# Editing a nanobody against a DUF4375 domain-containing protein

The target was a DUF4375 domain-containing protein from unclassified Porphyromonas.

Target sequence: MSTREKQLELITGLFCDLLRESNPNRLQVGLSDLFVQINPTTGEVSLFSDEDELLGSCTIFSWAKGNDSDYQAVVAEALPILREAVAILEQRGWWQHNLFERPFSVELVSQDFETIEELLFLDDDLVKVTTPLLQGLNEDLDKFLADLLGDLK

Starting nanobody, numbered sequentially along the chain: QVKLQQSGGGLVQPGGSLRLSCAASESISSAYLLGWYRQAPGNQRELVATIRSGGRTKYADSVKGRFTISRDNAKNTVYLQMNNLEPGDTAVYYCNLRIALGWDEREDYWGQGTQVTVSS

Folding the sequences together gives this model.
């Protein structure tokens, strides 16, 4: 599995954990905004609620650049992966869950929670997602995603 | 330390209007989230409205269309305009300001509370 595919697996897994019944920290109340924050020192990717509660995290070690001065490089590397993860889940209807209250957004945010990029916007009649060029997924990644999405049922 | 001073509450008849103000001792331009919460006796504190640094607002369903949150960064003040008030809006209203201190650290600041009473 390529580095890109491993990163995609980690990020999609991080999102899917929000609704996974086996996760004791899963969402139990409605959410209107989901914030993605990346620490360029550690490579930690964190999900925060619109009430600023930490919902989950994972570490992507190649995104750890050692200091804040490399933040723009981390964003440039991460953004395609984040957009792809969001788009894959949208194609499979994952964001349609009723705990995602419309209007709903997923946003990449800075250290100060200022929006860097809007990754997803959902309203009653409107879906806005940046659609990446999805390259073929290997069989292992497809199975991983299918298992993750199956657990949400 | 940011200090928040609230004003503008009181007694009003149903259908009336009030404007709540919350003045910060320091610049609010560094806050990524400003909000109003309320707590009626015997209930938990609940969200009323928030406004983010980019201007995006969120409202509780019970107040949508009647309440408007706004901010004036030059005056370091956040407002809640409350129109068409109902007895169910009776509560102590609290303003809240949130600042990021680092990648994993946040600080909440709360106003002292102001009573809003809607009664005929």
């Amino acid at each position: 599995m390529s580095t890109r595919e491993k990163q995609l697996e980690l990020i999609t897994g991080l999102f899917c954990d929000l609704l996974r019944e086996s996760n004791p920290n899963r969402l139990q109340v409605g959410l209107s905004d989901l914030f993605v924050q990346i620490n360029p020192t550690t490579g930690e990717v964190s999900l925060f609620s619109d009430e600023d509660e930490l919902l989950g995290s994972c570490t992507i070690f190649s995104w750890a650049k050692g200091n804040d001065s490399d933040y723009q490089a981390v964003v440039a590397e991460a953004l395609p992966i984040l957009r792809e993860a969001v788009a894959i889940l949208e194609q499979r209807g994952w964001w349609q869950h009723n705990l995602f209250e419309r209007p709903f957004s997923v946003e990449l945010v800075s250290q100060d929670f200022e929006t860097i990029e809007e990754l997803l916007f959902l309203d009653d009649d409107l879906v806005k997602v940046t659609t990446p060029l999805l390259q073929g997924l290997n069989e292992d990644l497809d199975k991983f995603l299918a298992d993750l999405l199956g657990d949400l049922k | 330390q940011v200090k928040l001073q609230q004003s503008g509450g009181g007694l009003v008849q149903p259908g009336g209007s009030l404007r709540l103000s919350c003045a910060a001792s320091e610049s609010i331009s560094s806050a990524y989230l400003l909000g109003w919460y309320r707590q009626a006796p015997g209930n938990q504190r609940e969200l009323v409205a928030t406004i983010r640094s980019g201007g995006r607002t969120k409202y509780a369903d019970s107040v949508k269309g009647r309440f408007t949150i706004s901010r004036d960064n030059a005056k370091n003040t956040v407002y809640l305009q409350m129109n068409n008030l109902e007895p169910g809006d009776t509560a102590v209203y609290y303003c809240n300001l949130r600042i990021a201190l680092g990648w994993d650290e946040r600080e909440d600041y709360w106003g002292q509370g102001t009573q809003v009473t809607v009664s005929s």

All structures and outcomes here were predicted by a model, and none was measured.

## Step 1: Tyr32Trp/Arg98Tyr

With Tyr32Trp in CDR1 and Arg98Tyr in CDR3, predicted binding was weaker than for the starting nanobody. The model could not place either version reliably on the target, so no contacts explained the difference. The starting sequence remained the baseline.

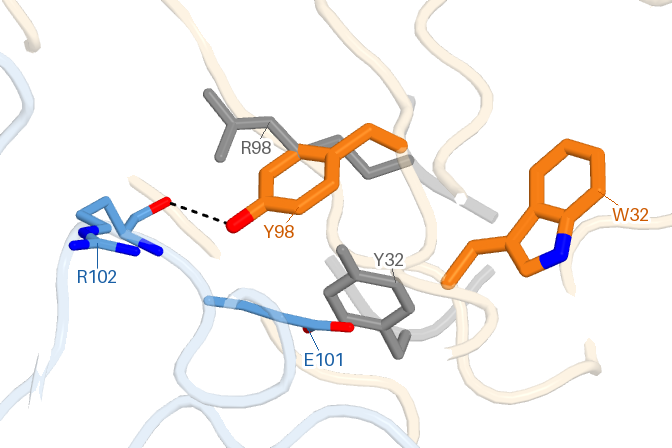
Tyr32Trp/Arg98Tyr near target Glu101 and Arg102, with the old binder laid onto the new pose, old side chains in gray, new ones in orange and target residues in blue. Here and below, any dashes link polar atoms that lie close in one sampled model; the text follows the consensus of the predictions, so the two can differ.

## Step 2: Tyr32Phe

Tyr32Phe alone raised predicted affinity sharply. The nanobody now had a defined position, with Phe32 resting against target Asp52 and Phe113. The replacement removed only a hydroxyl, which suggested that this spot favored a plain, nonpolar ring. This became the baseline.

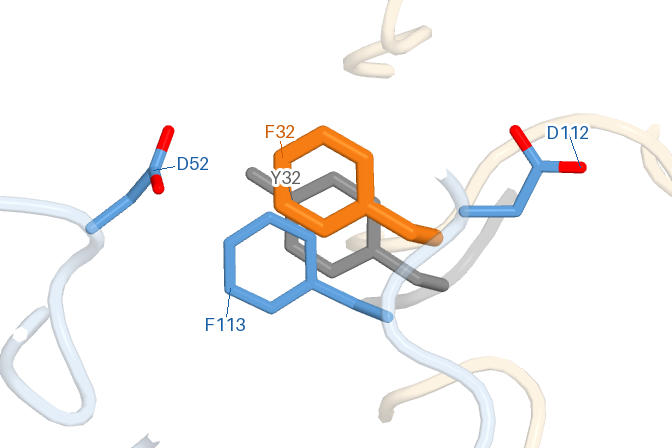
Tyr32Phe with target Asp52, Asp112 and Phe113.

## Step 3: Phe32Tyr/Leu33Arg/Gly102Ser

Phe32Tyr/Leu33Arg/Gly102Ser scored below the baseline. Tyr32 kept the ring's contacts, reached target Asp112 and hydrogen-bonded to target Asp52. Arg33 formed a salt bridge with that same aspartate, which leucine had only grazed, while Ser102, like glycine, just brushed target Gln111.

There were gains elsewhere, but binder Lys58 lost its salt bridge to target Glu51, and binder Arg106 lost its bridge to target Asp52. The new bonds may simply have displaced better ones. The replacements were dropped.

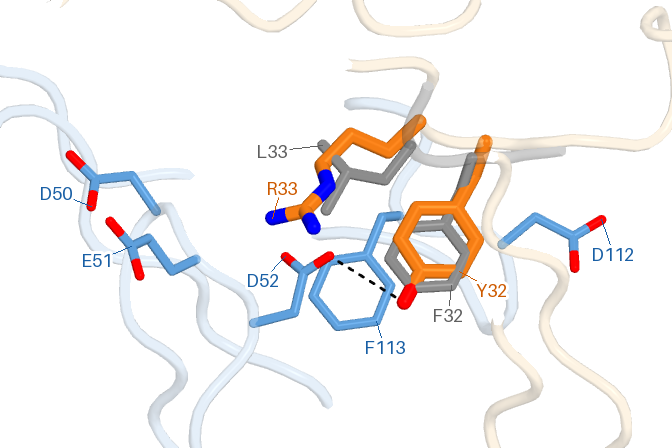
Phe32Tyr/Leu33Arg with target Asp50, Glu51, Asp52, Asp112 and Phe113.

## Step 4: Gly102Asn/Asp104Gly

The CDR3 pair Gly102Asn/Asp104Gly was predicted to bind more tightly. Asn102 turned a glancing contact with target Gln111 into a hydrogen bond. Asp104 had lacked a consistent partner, whereas Gly104 bonded to target Gln37 through its backbone. Between them, binder Trp103 gained contact with target Ser110.

Glycine may have let the loop settle closer while removing a negative charge near an acidic surface. Neither replacement was tested alone, and both were carried forward.

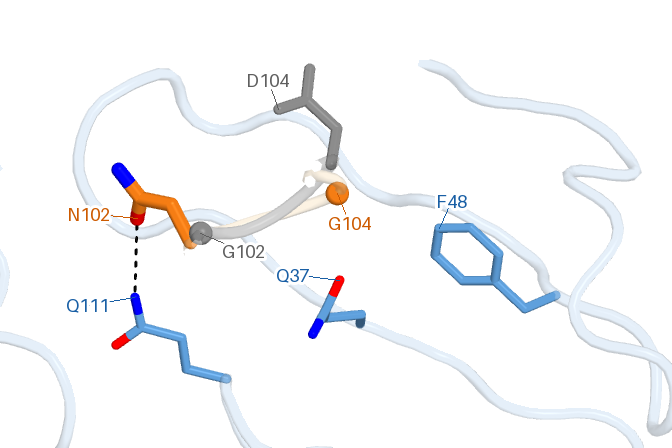
Gly102Asn/Asp104Gly with target Gln37, Phe48 and Gln111.

## Step 5: Phe32Leu/Leu33Trp/Arg98Gly

Predicted affinity fell steeply with Phe32Leu/Leu33Trp/Arg98Gly, and the binding position became uncertain. The set removed both the ring beside target Phe113 and the salt bridge from binder Arg98 to target Asp52. It also added bulk where Leu33 had skimmed target Glu51 and Asp52. Any of these could have mattered, and none was kept.

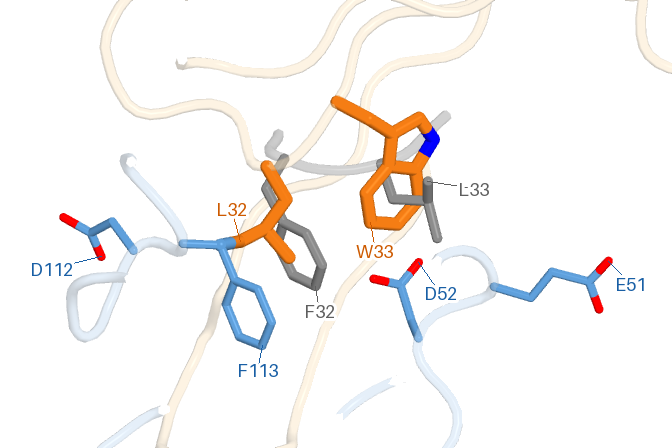
Phe32Leu/Leu33Trp with target Glu51, Asp52, Asp112 and Phe113.

## Step 6: Phe32Tyr/Leu101Val/Gly104Asn

For Phe32Tyr/Leu101Val/Gly104Asn, predicted binding was much weaker. Tyr32 again hydrogen-bonded to target Asp52 and reached Asp112, and Val101 stayed as marginal to target Gln111 as leucine had been. Asn104 bonded to target Glu44 in place of glycine's backbone link to Gln37, and binder Asn102 lost its bond to Gln111. A disturbed CDR3 tip was one plausible cause. The baseline stood.

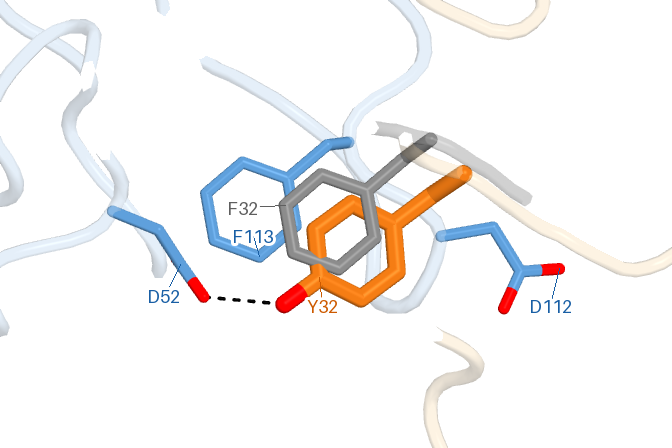
Phe32Tyr with target Asp52, Asp112 and Phe113.

## Step 7: Arg98Leu/Ala100Ser/Asn102Val

Arg98Leu/Ala100Ser/Asn102Val, all in CDR3, scored far below the baseline and was discarded. The model gave no trustworthy arrangement of the complex. Leucine could not reproduce arginine's salt bridge to target Asp52, nor could valine's side chain hydrogen-bond to target Gln111. Serine added a hydroxyl where alanine had nestled against target Asp112. Losing the polar partners seemed a likely cause, though the effects could not be separated.

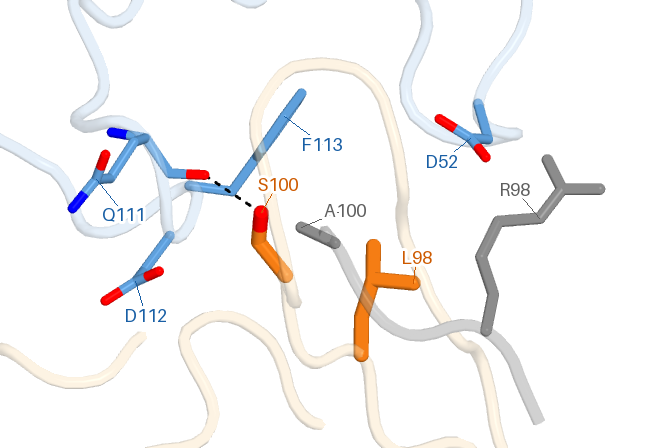
Arg98Leu/Ala100Ser with target Asp52, Gln111, Asp112 and Phe113.

## Step 8: Ala100Pro/Leu101Thr

Ala100Pro/Leu101Thr brought a large fall in predicted affinity. Pro100 still met target Asp112, and Thr101 gave up only a faint contact with target Gln111. Binder Leu33 even moved against target Asp52, and binder Arg98 gained a hydrogen bond to the backbone of target Glu51. The contacts did not explain the result, though proline may have strained the loop. The baseline was unchanged.

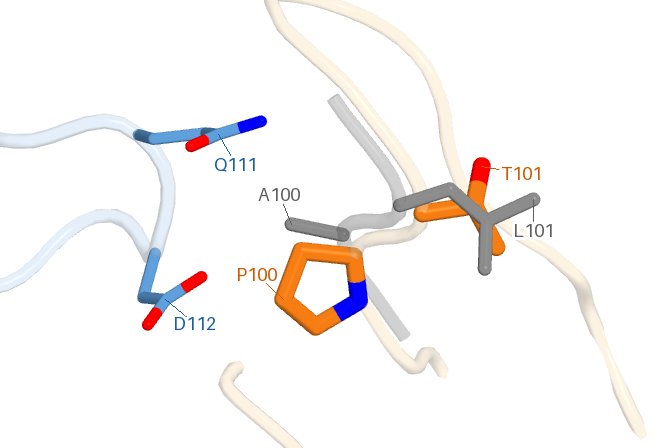
Ala100Pro/Leu101Thr with target Gln111 and Asp112.

## Step 9: Leu33Tyr/Ser53Lys/Asp108Glu

Predicted binding was stronger with Leu33Tyr/Ser53Lys/Asp108Glu. Tyr33 lay against target Glu51 and Asp52, which leucine had hardly reached. In CDR2, Lys53 stretched to target Glu114 and formed a salt bridge where serine had made only slight contact. Binder Arg98 also settled against target Asp52.

A broad ring and a long, positive side chain plausibly suited these acidic loops, while position 108 had no lasting contact before or after. All three replacements entered the baseline, with their individual shares unknown.

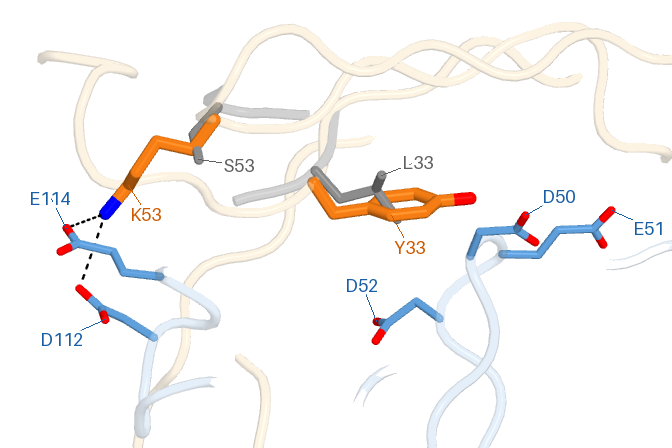
Leu33Tyr/Ser53Lys with target Asp50, Glu51, Asp52, Asp112 and Glu114.

## Step 10: Ala100Tyr

With Ala100Tyr as the only replacement, the nanobody was predicted to bind far more weakly. Alanine's methyl group had fitted against target Asp112, but with tyrosine the model could no longer locate the binder with confidence. There was probably no room for a large ring, and alanine stayed.

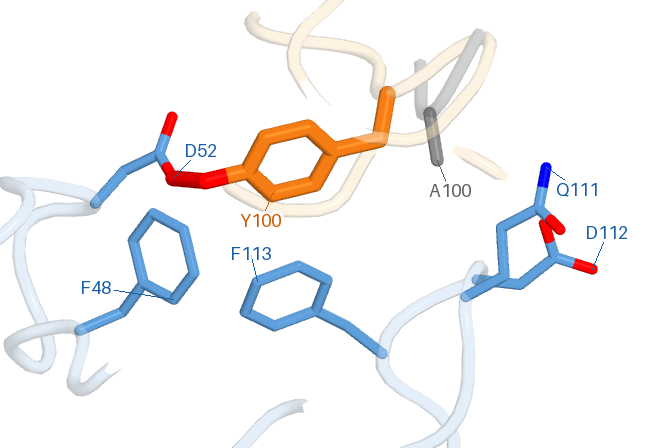
Ala100Tyr with target Phe48, Asp52, Gln111, Asp112 and Phe113.

## Step 11: Phe32Tyr/Gly104Asp/Arg106Lys

Phe32Tyr/Gly104Asp/Arg106Lys scored far below the baseline. Tyr32 stayed beside target Phe113 but shifted from Asp52 to Asp112. Asp104 traded the backbone bond to target Gln37 for a hydrogen bond to Asn39, and put its negative charge close to target Glu44. Lys106 kept arginine's contact with target Phe113 but not its salt bridge to Asp52.

Binder Arg52 picked up a bridge to target Asp52 while loosening its hold on Ser49 and Asp50. Repulsion and lost contacts probably outweighed the gains, and the set was left behind.

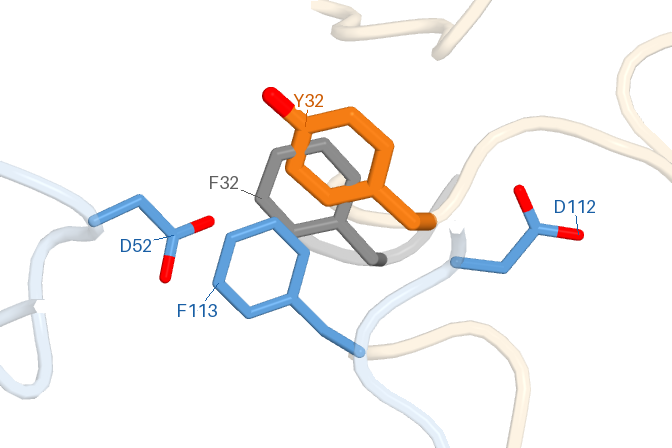
Phe32Tyr with target Asp52, Asp112 and Phe113.

## Step 12: Arg52Leu

The single CDR2 replacement Arg52Leu made predicted binding much weaker. Arginine had lain against target Phe35 and Asp50 and hydrogen-bonded to the backbone of Ser49 and Asp50. Leucine kept only the Phe35 contact. In CDR3, Leu101 gained a backbone bond to target Gln111, but Arg98 and Ala100 fitted less closely against target Asp52 and Asp112.

Nonpolar contact alone appeared insufficient here, since leucine had nothing to match arginine's hydrogen-bonding tip. Arginine was retained.

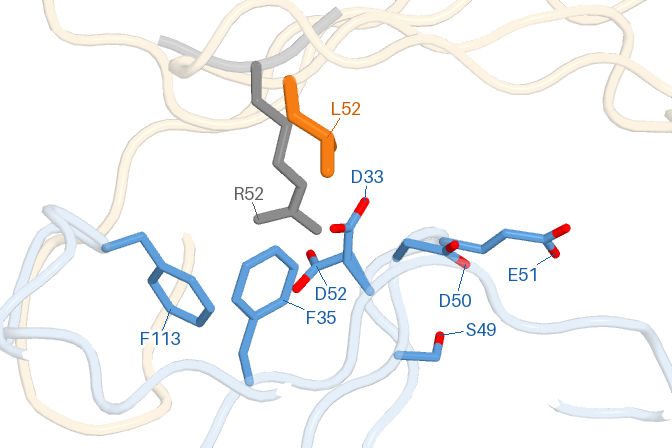
Arg52Leu with target Asp33, Phe35, Ser49, Asp50, Glu51, Asp52 and Phe113.

## Step 13: Phe32Tyr/Tyr33Arg

Predicted affinity fell with Phe32Tyr/Tyr33Arg. Tyr32 again moved from target Asp52 toward Asp112, and Arg33 exchanged the ring's snug fit against target Glu51 and Asp52 for salt bridges to both. Other binder arginines gained bonds there too, but framework Leu47 left target Glu51, and binder Arg52 loosened from Ser49 and Asp50. More positive charge may have crowded a loop that was already well served. The baseline held.

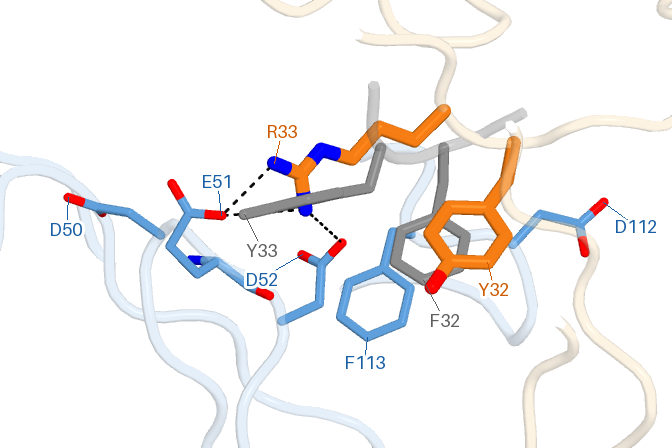
Phe32Tyr/Tyr33Arg with target Asp50, Glu51, Asp52, Asp112 and Phe113.

## Step 14: Thr50Arg/Lys58Arg/Trp103Met

Thr50Arg/Lys58Arg/Trp103Met was predicted to bind much more weakly, and its placement was unresolved. Binder Trp103 had been lodged among target Gln37 through Pro40, Tyr71, Ser110 and Gln111, with a hydrogen bond to Asp68. Methionine offered neither that broad surface nor the ring's NH donor.

In CDR2, Lys58 had bridged to target Asp50 and Glu51 and bonded to the backbone of Gly30, while Thr50 had only skirted Asp50. Bulkier arginines might have disrupted this region as well. None of the replacements was adopted.

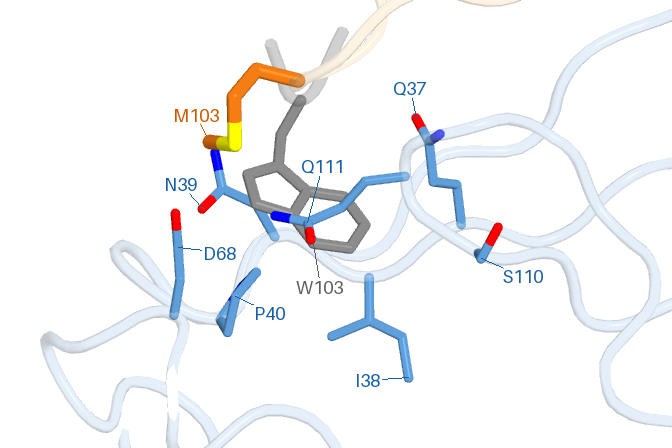
Trp103Met with target Gln37, Ile38, Asn39, Pro40, Asp68, Ser110 and Gln111.

## Step 15: Gly104Glu/Arg106Phe

Gly104Glu/Arg106Phe lowered predicted affinity greatly, leaving no dependable binding position. Glutamate put a charged side chain where glycine's backbone had bonded to target Gln37. Phenylalanine might have preserved arginine's contact with target Phe113, but could not bridge to Asp52. Both replacements made the binder more negative, which probably suited this acidic face poorly, and the pair was set aside.

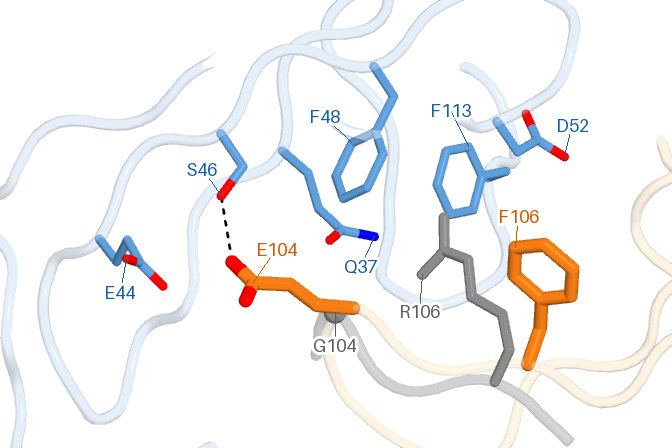
Gly104Glu/Arg106Phe with target Gln37, Glu44, Ser46, Phe48, Asp52 and Phe113.

## The final design

The best design came from step 9 and carried Tyr32Phe/Leu33Tyr/Ser53Lys/Gly102Asn/Asp104Gly/Asp108Glu. Its predicted binding was far stronger than that of the starting nanobody, and its interface was modelled with confidence.

Final sequence: QVKLQQSGGGLVQPGGSLRLSCAASESISSAFYLGWYRQAPGNQRELVATIRKGGRTKYADSVKGRFTISRDNAKNTVYLQMNNLEPGDTAVYYCNLRIALNWGEREEYWGQGTQVTVSS

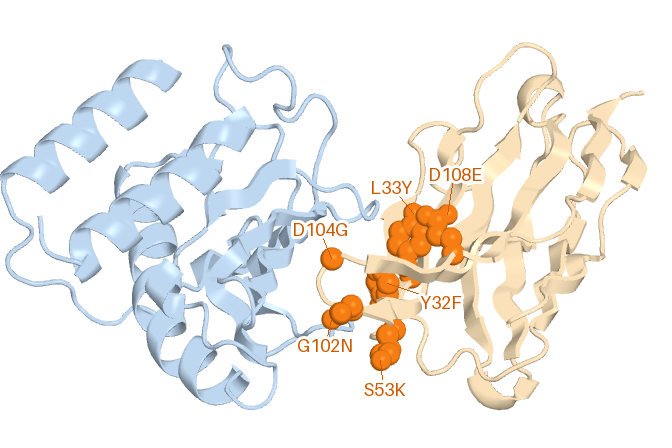
The final complex, with the target in pale blue, the binder in pale orange and side chains that differ from the start as orange spheres.

## What this target wants from a binder

The predictions favored well-placed positive side chains against an acidic surface. Binder Lys58 paired with target Asp50 and Glu51, Arg98 and Arg106 with Asp52, Lys53 with Glu114, and Arg56 with Asp33. Binder Arg52 combined contact with target Phe35 and hydrogen bonds to the target's backbone.

They also favored rings in CDR1: Phe32 against target Asp52 and Phe113, and Tyr33 against Glu51 and Asp52. In CDR3, they preferred a small Ala100, a hydrogen-bonding Asn102, a broad Trp103 and a flexible Gly104. Only Phe32, Arg52 and Ala100 were supported by single replacements, so the other preferences were less certain.

The features to avoid, as modelled, were tyrosine at binder position 32, leucine at 52 and bulk at 100. Combinations that put an acid at 104 or removed Arg98 or Arg106 also fared poorly. Extra salt bridges were no guarantee of tighter predicted binding, as both designs with Arg33 made them and still scored below their baselines.